Biochemist: Which surface of the target, bacterial large ribosomal subunit protein uL18, does this 67-residue minibinder cover?

Target: MAKTTSGLNQRKRRHIRVRKKVAGTSDRPRLSVFRSANHIYAQVIDDDNGNTIASASTVEADINQQKDGKTKVEIAAIVGKLAGERATEKGVNKVVFDRAGFKYHGRVKALAEGARKAGLDF

Starting binder: GEEEEEEAAERDAAEIYEFFKKNFARMPKAMETFLEQQIERAGSPALKRALKRLLDESIEYQRRRRQ

Folding the sequences together gives this model.
Amino acid sequence: MAKTTSGLNQRKRRHIRVRKKVAGTSDRPRLSVFRSANHIYAQVIDDDNGNTIASASTVEADINQQKDGKTKVEIAAIVGKLAGERATEKGVNKVVFDRAGFKYHGRVKALAEGARKAGLDF
Amino acid sequence: GEEEEEEAAERDAAEIYEFFKKNFARMPKAMETFLEQQIERAGSPALKRALKRLLDESIEYQRRRRQ
Repeated sequence: MAKTTSGLNQRKRRHIRVRKKVAGTSDRPRLSVFRSANHIYAQVIDDDNGNTIASASTVEADINQQKDGKTKVEIAAIVGKLAGERATEKGVNKVVFDRAGFKYHGRVKALAEGARKAGLDF
Repeated sequence: GEEEEEEAAERDAAEIYEFFKKNFARMPKAMETFLEQQIERAGSPALKRALKRLLDESIEYQRRRRQ
């Protein structure tokens, strides 16, 4: 809405952060979540290098094989656990959790709890 | 069947693309690495094709921004 004349003044405000950002490091990467209507994705990100160390999501064949009789919340926990296991295989044990603007409940909470069960400390 | 799988794959890729536009434009290498991993693990050829198209578009978008 209001994208006409006021747009010129908003150019000066682009340096203002729209929301608080969580940052990771190579020593303590960032566990980030992306949730869509039908899927959930987890990434373990090294913000120092700008790379994804490990990831997991509901689009993977292995996860689809486990969907029988499970709720989306239960599947999210499995995704979180798998992401955590893959991160641990890469030598990552400590992360900072970034809910990426999603509320900490439901599938996002279940993903985080699954990652903790895999051994991630956060 | 097969038509439903391709339509679902296109919806999934479109949701990822919208998220990329909004939330990952600041970290293009992390998104590219994420997409590469998901392409490798995706359960259907239709989804692999959709994700690969998204990856190619993301790379081209970032190249144009640098120019």

Structural biologist: It covers a set of strands and their adjoining loops. The binder's first helix lies against target F34 and Y41, its second runs along target G50 to A61, and its third reaches target V59. Nothing here has been made or assayed; structures and outcomes alike are computed. Each candidate modifies the best design so far, which is the reference.

Biochemist: Binder I16 rests on target F34 and Y41, while M27 only grazes target R30, I45 and D47. Is I16L/M27Q predicted to bind worse than the start?

Structural biologist: No, far better, and it becomes the reference. Leucine keeps the aromatic contacts, and glutamine hydrogen-bonds to R30 and D47. An amide plausibly suits those charged neighbours, but either substitution could be responsible.

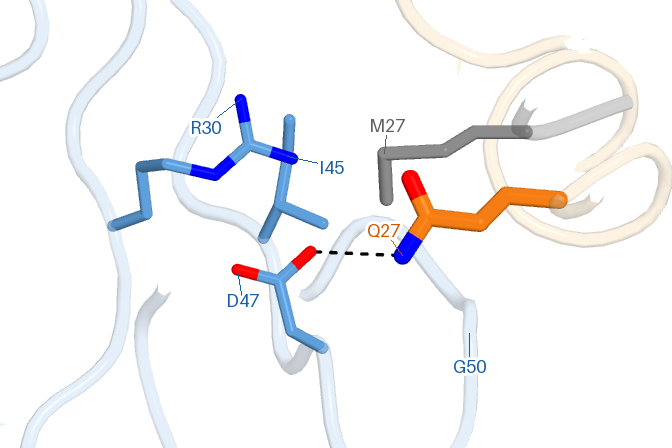
M27Q, with the old side chain gray, the new one orange, and target R30, I45, D47 and G50 blue. Only one of the repeated predictions is pictured each time, with dashes for its possible hydrogen bonds; some don't hold up in repeat predictions, and the text doesn't count them.

Biochemist: In helix 2, Q37 hydrogen-bonds to target T52 and S55, and R41 lies against target E60 and R86. Is Q37S/R41W expected to bind more tightly?

Structural biologist: No, predicted binding is much weaker. Serine reaches only S55, and tryptophan loses the R86 contact. Either change might loosen this helix.

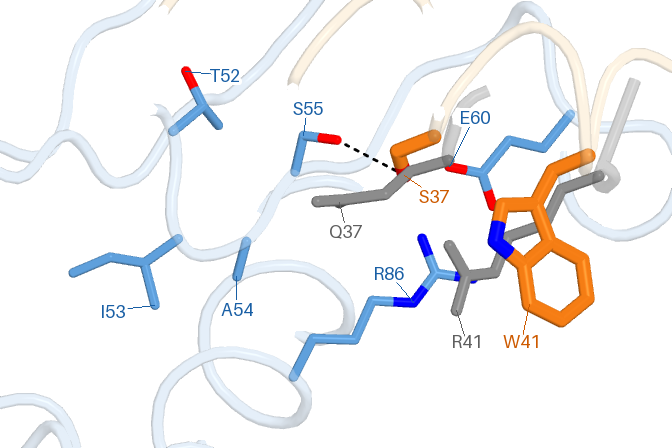
Q37S/R41W beside target T52, S55, E60 and R86.

Biochemist: The backbone of binder A30 hydrogen-bonds to target G50 and T52, and A42 brushes target V59 to A61. What is expected of A30P/A42V?

Structural biologist: Probably greatly diminished binding. The binder shifts, with proline just skimming G50 and valine V59. Proline has no amide hydrogen to donate, which may explain the lost bonds, though valine could contribute.

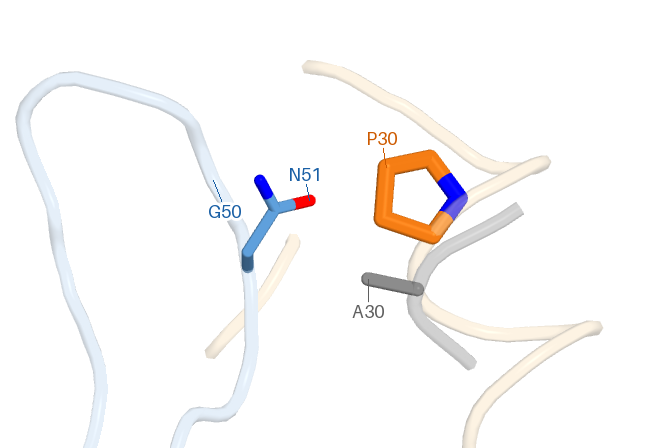
A30P near target G50 and N51, with the old binder overlaid on the new pose.

Biochemist: Does R41W alone, replacing that arginine against target E60 and R86, reduce predicted affinity?

Structural biologist: Yes, sharply. Tryptophan touches target S55, E60 and R86, but binder T33 and Q37 lose their hydrogen bonds to the target's T52 backbone. The bulky ring seems to unseat helix 2.

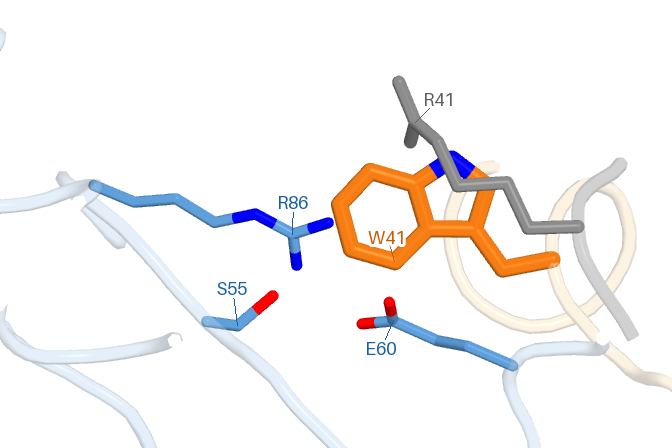
R41W near target S55, E60 and R86, with the old binder overlaid on the new pose.

Biochemist: Binder E15 touches target S36 and bonds to the A37 backbone; binder T33 bonds to target T52. Does E15K/T33S make the modelled binder stickier?

Structural biologist: No, less sticky. Serine keeps its bond and adds target N51, while lysine leaves the loop and merely grazes target F34. That makes lysine the likelier cause, though this pair cannot establish it.

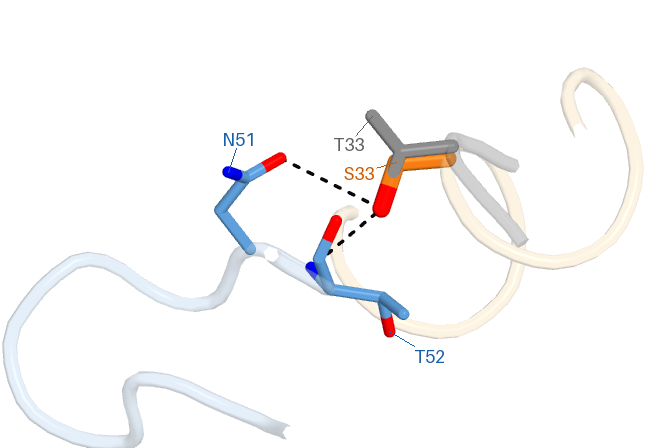
T33S beside target N51 and T52.

Biochemist: Binder A30 also rests on target N51. What's the predicted outcome of A30V?

Structural biologist: An improvement, and the new reference. Valine retains the backbone bonds and nestles against target I45, G50 and N51. The extra nonpolar bulk probably fills space that alanine leaves open, outweighing a lost bond between binder Q27 and target R30.

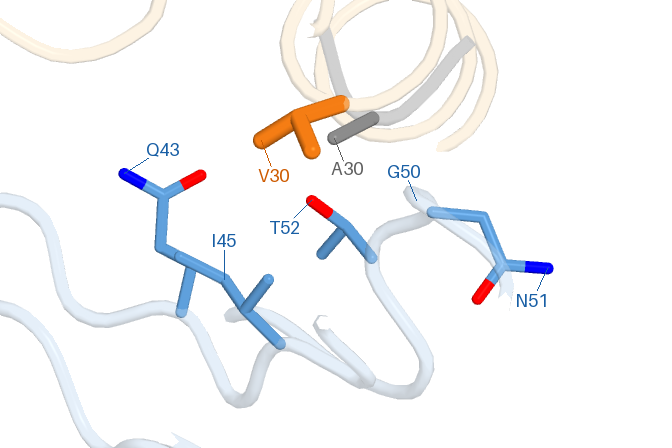
A30V among target I45, G50, N51 and T52.

Biochemist: F20, in helix 1, leans on target Q43. Is F20T predicted to bind worse than the reference?

Structural biologist: Yes, far worse. Threonine hydrogen-bonds to Q43, but the binder moves and its contacts with the target's S36 loop rearrange. The ring's bulk may help position helix 1.

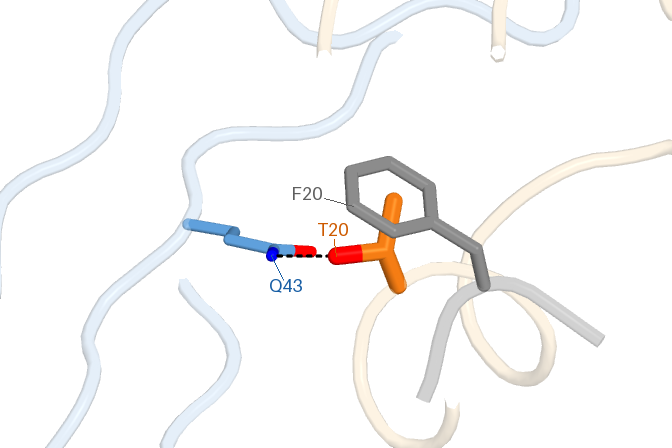
F20T near target Q43, with the old binder overlaid on the new pose.

Biochemist: Binder D12 hydrogen-bonds to target N38 and H39, and F19 contacts target F34 and A100. Does D12S/F19L tighten computed binding?

Structural biologist: No, it weakens it. Serine keeps only H39 and leucine only F34. Both smaller side chains seem to lack reach, but their effects can't be separated.

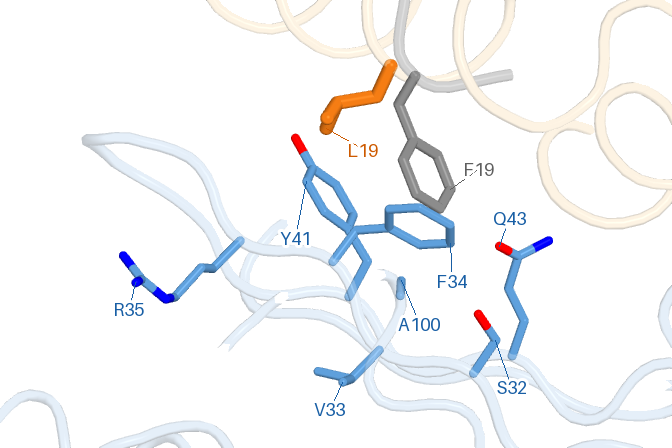
F19L near target F34, Y41 and A100.

Biochemist: Binder E15 now meets target F34, S36 and A37, while R41 sits near the like charge of target R86. What is expected of E15V/R41H?

Structural biologist: Probably unchanged binding, so the reference stays. Valine keeps only F34, while histidine retains arginine's contacts and hydrogen-bonds to R86. A loss and a gain may cancel, or both may be harmless.

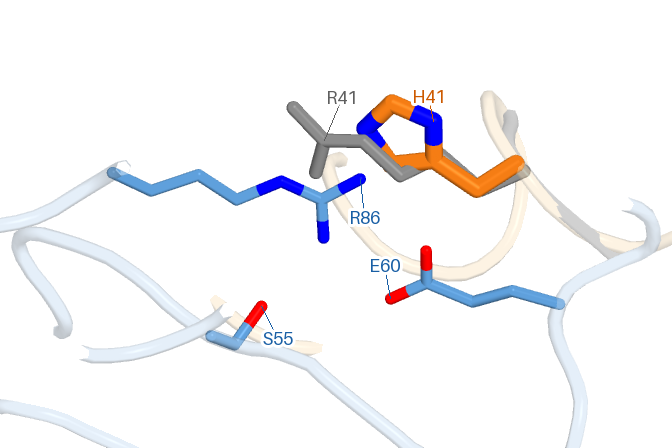
R41H beside target S55, E60 and R86.

Biochemist: Binder loop residue F24 lies on target R30 and I45, and Q38 hydrogen-bonds to target S55, S57 and E60. Does F24V/Q38R reduce predicted affinity?

Structural biologist: Yes, greatly. No reliable placement of the binder emerges, so the new contacts are unknown. Losing the ring, the amide's bonding network, or both could be the cause.

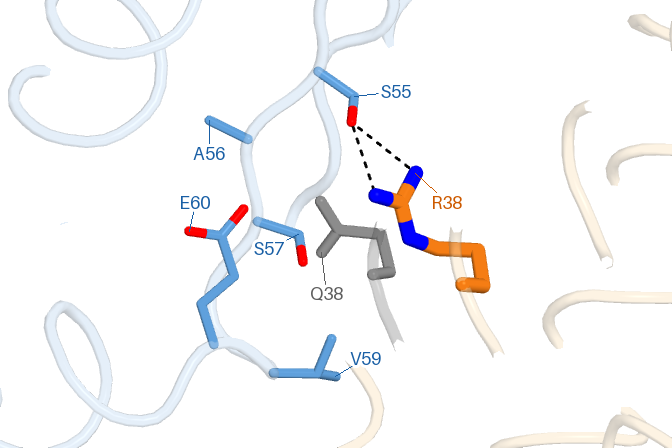
Q38R with target S55, S57, V59 and E60.

Biochemist: Does E15K alone, replacing the glutamate against target F34, S36 and A37, make the modelled binder stickier?

Structural biologist: No, less sticky, even without T33S. Lysine scarcely reaches F34, and binder D12 trades its bond to target H39 for S36. Since valine also loses the A37 bond in a neutral pair, poor packing or positive charge may be the problem.

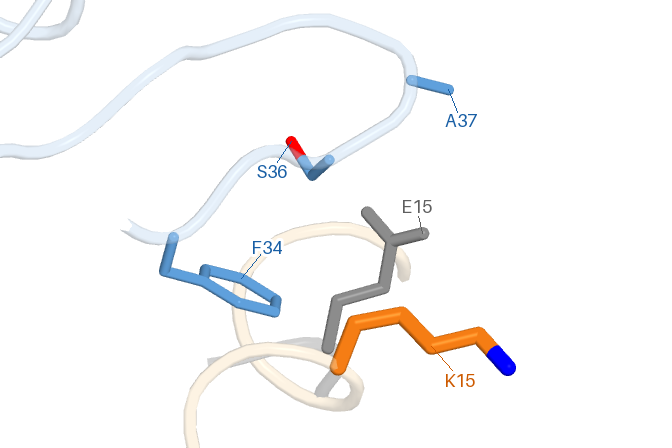
E15K beside target F34, S36 and A37.

Biochemist: Binder L16 sits against target F34 and Y41. What's the computed outcome of L16F?

Structural biologist: A large reduction in binding. Phenylalanine keeps F34 but loses Y41, and binder F24 comes off target R30. The rigid ring is probably too big for this spot.

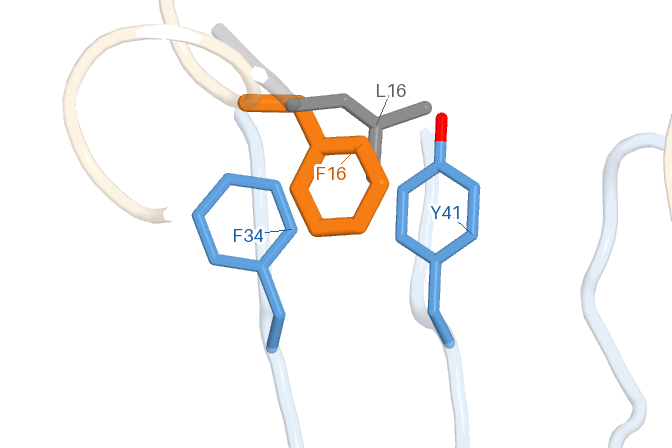
L16F beside target F34 and Y41.

Biochemist: Binder D12 bonds to target N38 and H39, while N23, further along helix 1, has no lasting contact. Is D12E/N23R predicted to bind worse?

Structural biologist: No, better, and it becomes the reference. Glutamate hydrogen-bonds to target S36 and Y41 while still touching H39. Arginine forms a salt bridge with target D98 and contacts A100, despite the target's positive R30 nearby. Longer reach may help at either position.

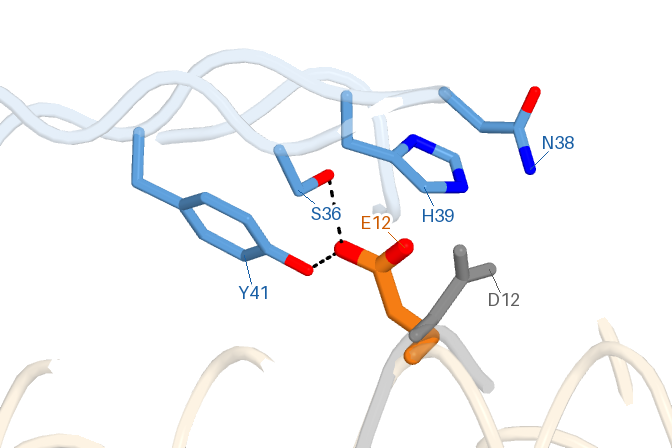
D12E among target S36, N38, H39 and Y41.

Biochemist: Binder E6 makes no steady contact, and L47, in helix 3, rests on target V59. Is E6R/L47M expected to bind more tightly?

Structural biologist: No, predicted binding is essentially unchanged, and neither is kept. Arginine finds no partner, and methionine appears to supply equivalent nonpolar contact with V59.

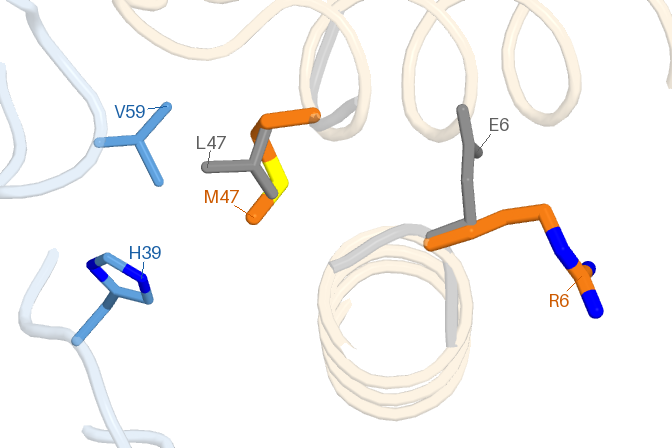
E6R/L47M, with target H39 and V59.

Biochemist: Binder L16 contacts target F34 and Y41, and V30 fits against target I45, G50 and N51. What is expected of L16I/V30M?

Structural biologist: Probably diminished binding. Those contacts persist, but position 30 loses its backbone bond to target T52, and binder Q27 its bond to target D47. Methionine may crowd the site, though isoleucine could also cost something.

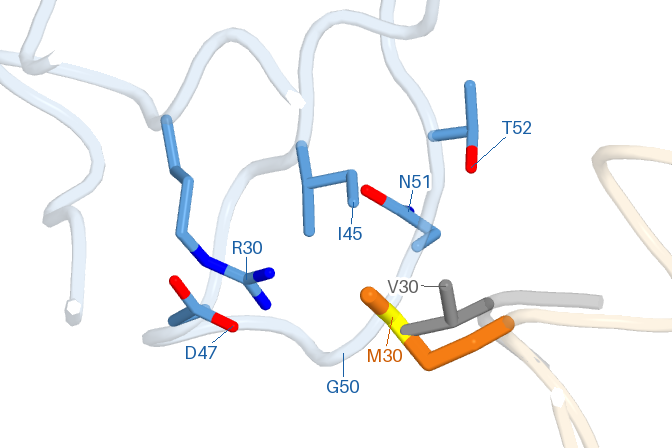
V30M among target I45, D47, G50, N51 and T52.

Biochemist: Binder R23 pairs with target D98, and Q27 bonds to the target's D47 backbone. Does R23F/Q27N reduce predicted affinity?

Structural biologist: Yes, it does. Phenylalanine makes no stable contact, and the shorter asparagine only brushes target G50. Either lost polar link could account for it.

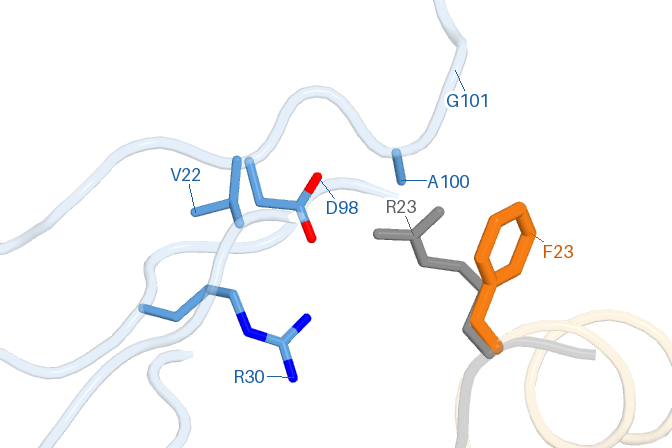
R23F near target R30, D98 and A100.

Biochemist: Binder Y61, in helix 3, has no regular target partner. Does Y61E make the modelled binder stickier?

Structural biologist: No, about equally sticky, so the reference stands. Glutamate has no partner either, presumably because it lies outside the interface.

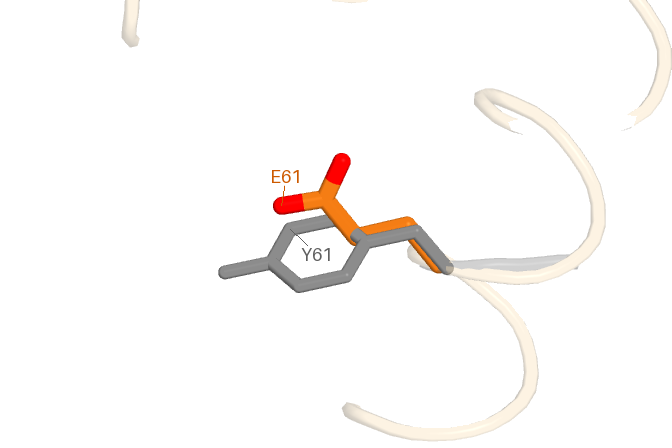
Y61E, with no target residue close enough to draw.

Biochemist: Which design comes out best overall?

Structural biologist: The one carrying D12E/I16L/N23R/M27Q/A30V. It is predicted to bind far better than the start, with a confidently modelled interface.

Final binder: GEEEEEEAAEREAAELYEFFKKRFARQPKVMETFLEQQIERAGSPALKRALKRLLDESIEYQRRRRQ

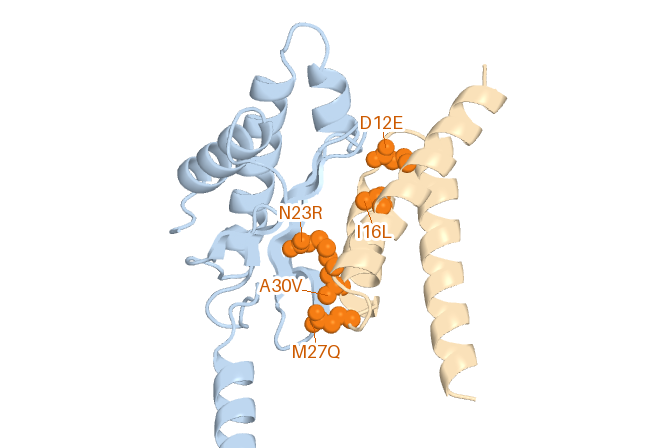
The final complex, with the target pale blue, the binder pale orange and side chains that differ from the start as orange spheres.

Biochemist: What does this target want from a binder?

Structural biologist: In helix 1, the predictions favor leucine at 16 against target F34 and Y41, with phenylalanines at 19 and 20. Around that core they favor long polar side chains: glutamates at 12 and 15 by the target's S36 loop, arginine at 23 for target D98, and glutamine at loop position 27 for target D47. Binder F24 and a compact valine at 30 cover target I45, while binder Q37 and Q38 hydrogen-bond along target T52 to E60. Only positions 15, 16, 20, 30 and 41 have evidence from single substitutions at the interface, so the other preferences are less certain.

The predictions disfavor lysine at 15, phenylalanine at 16, threonine at 20 and tryptophan at 41, where arginine or perhaps histidine fits. Judging from pairs, proline and methionine at 30 are also best avoided, as both come with lost backbone hydrogen bonds.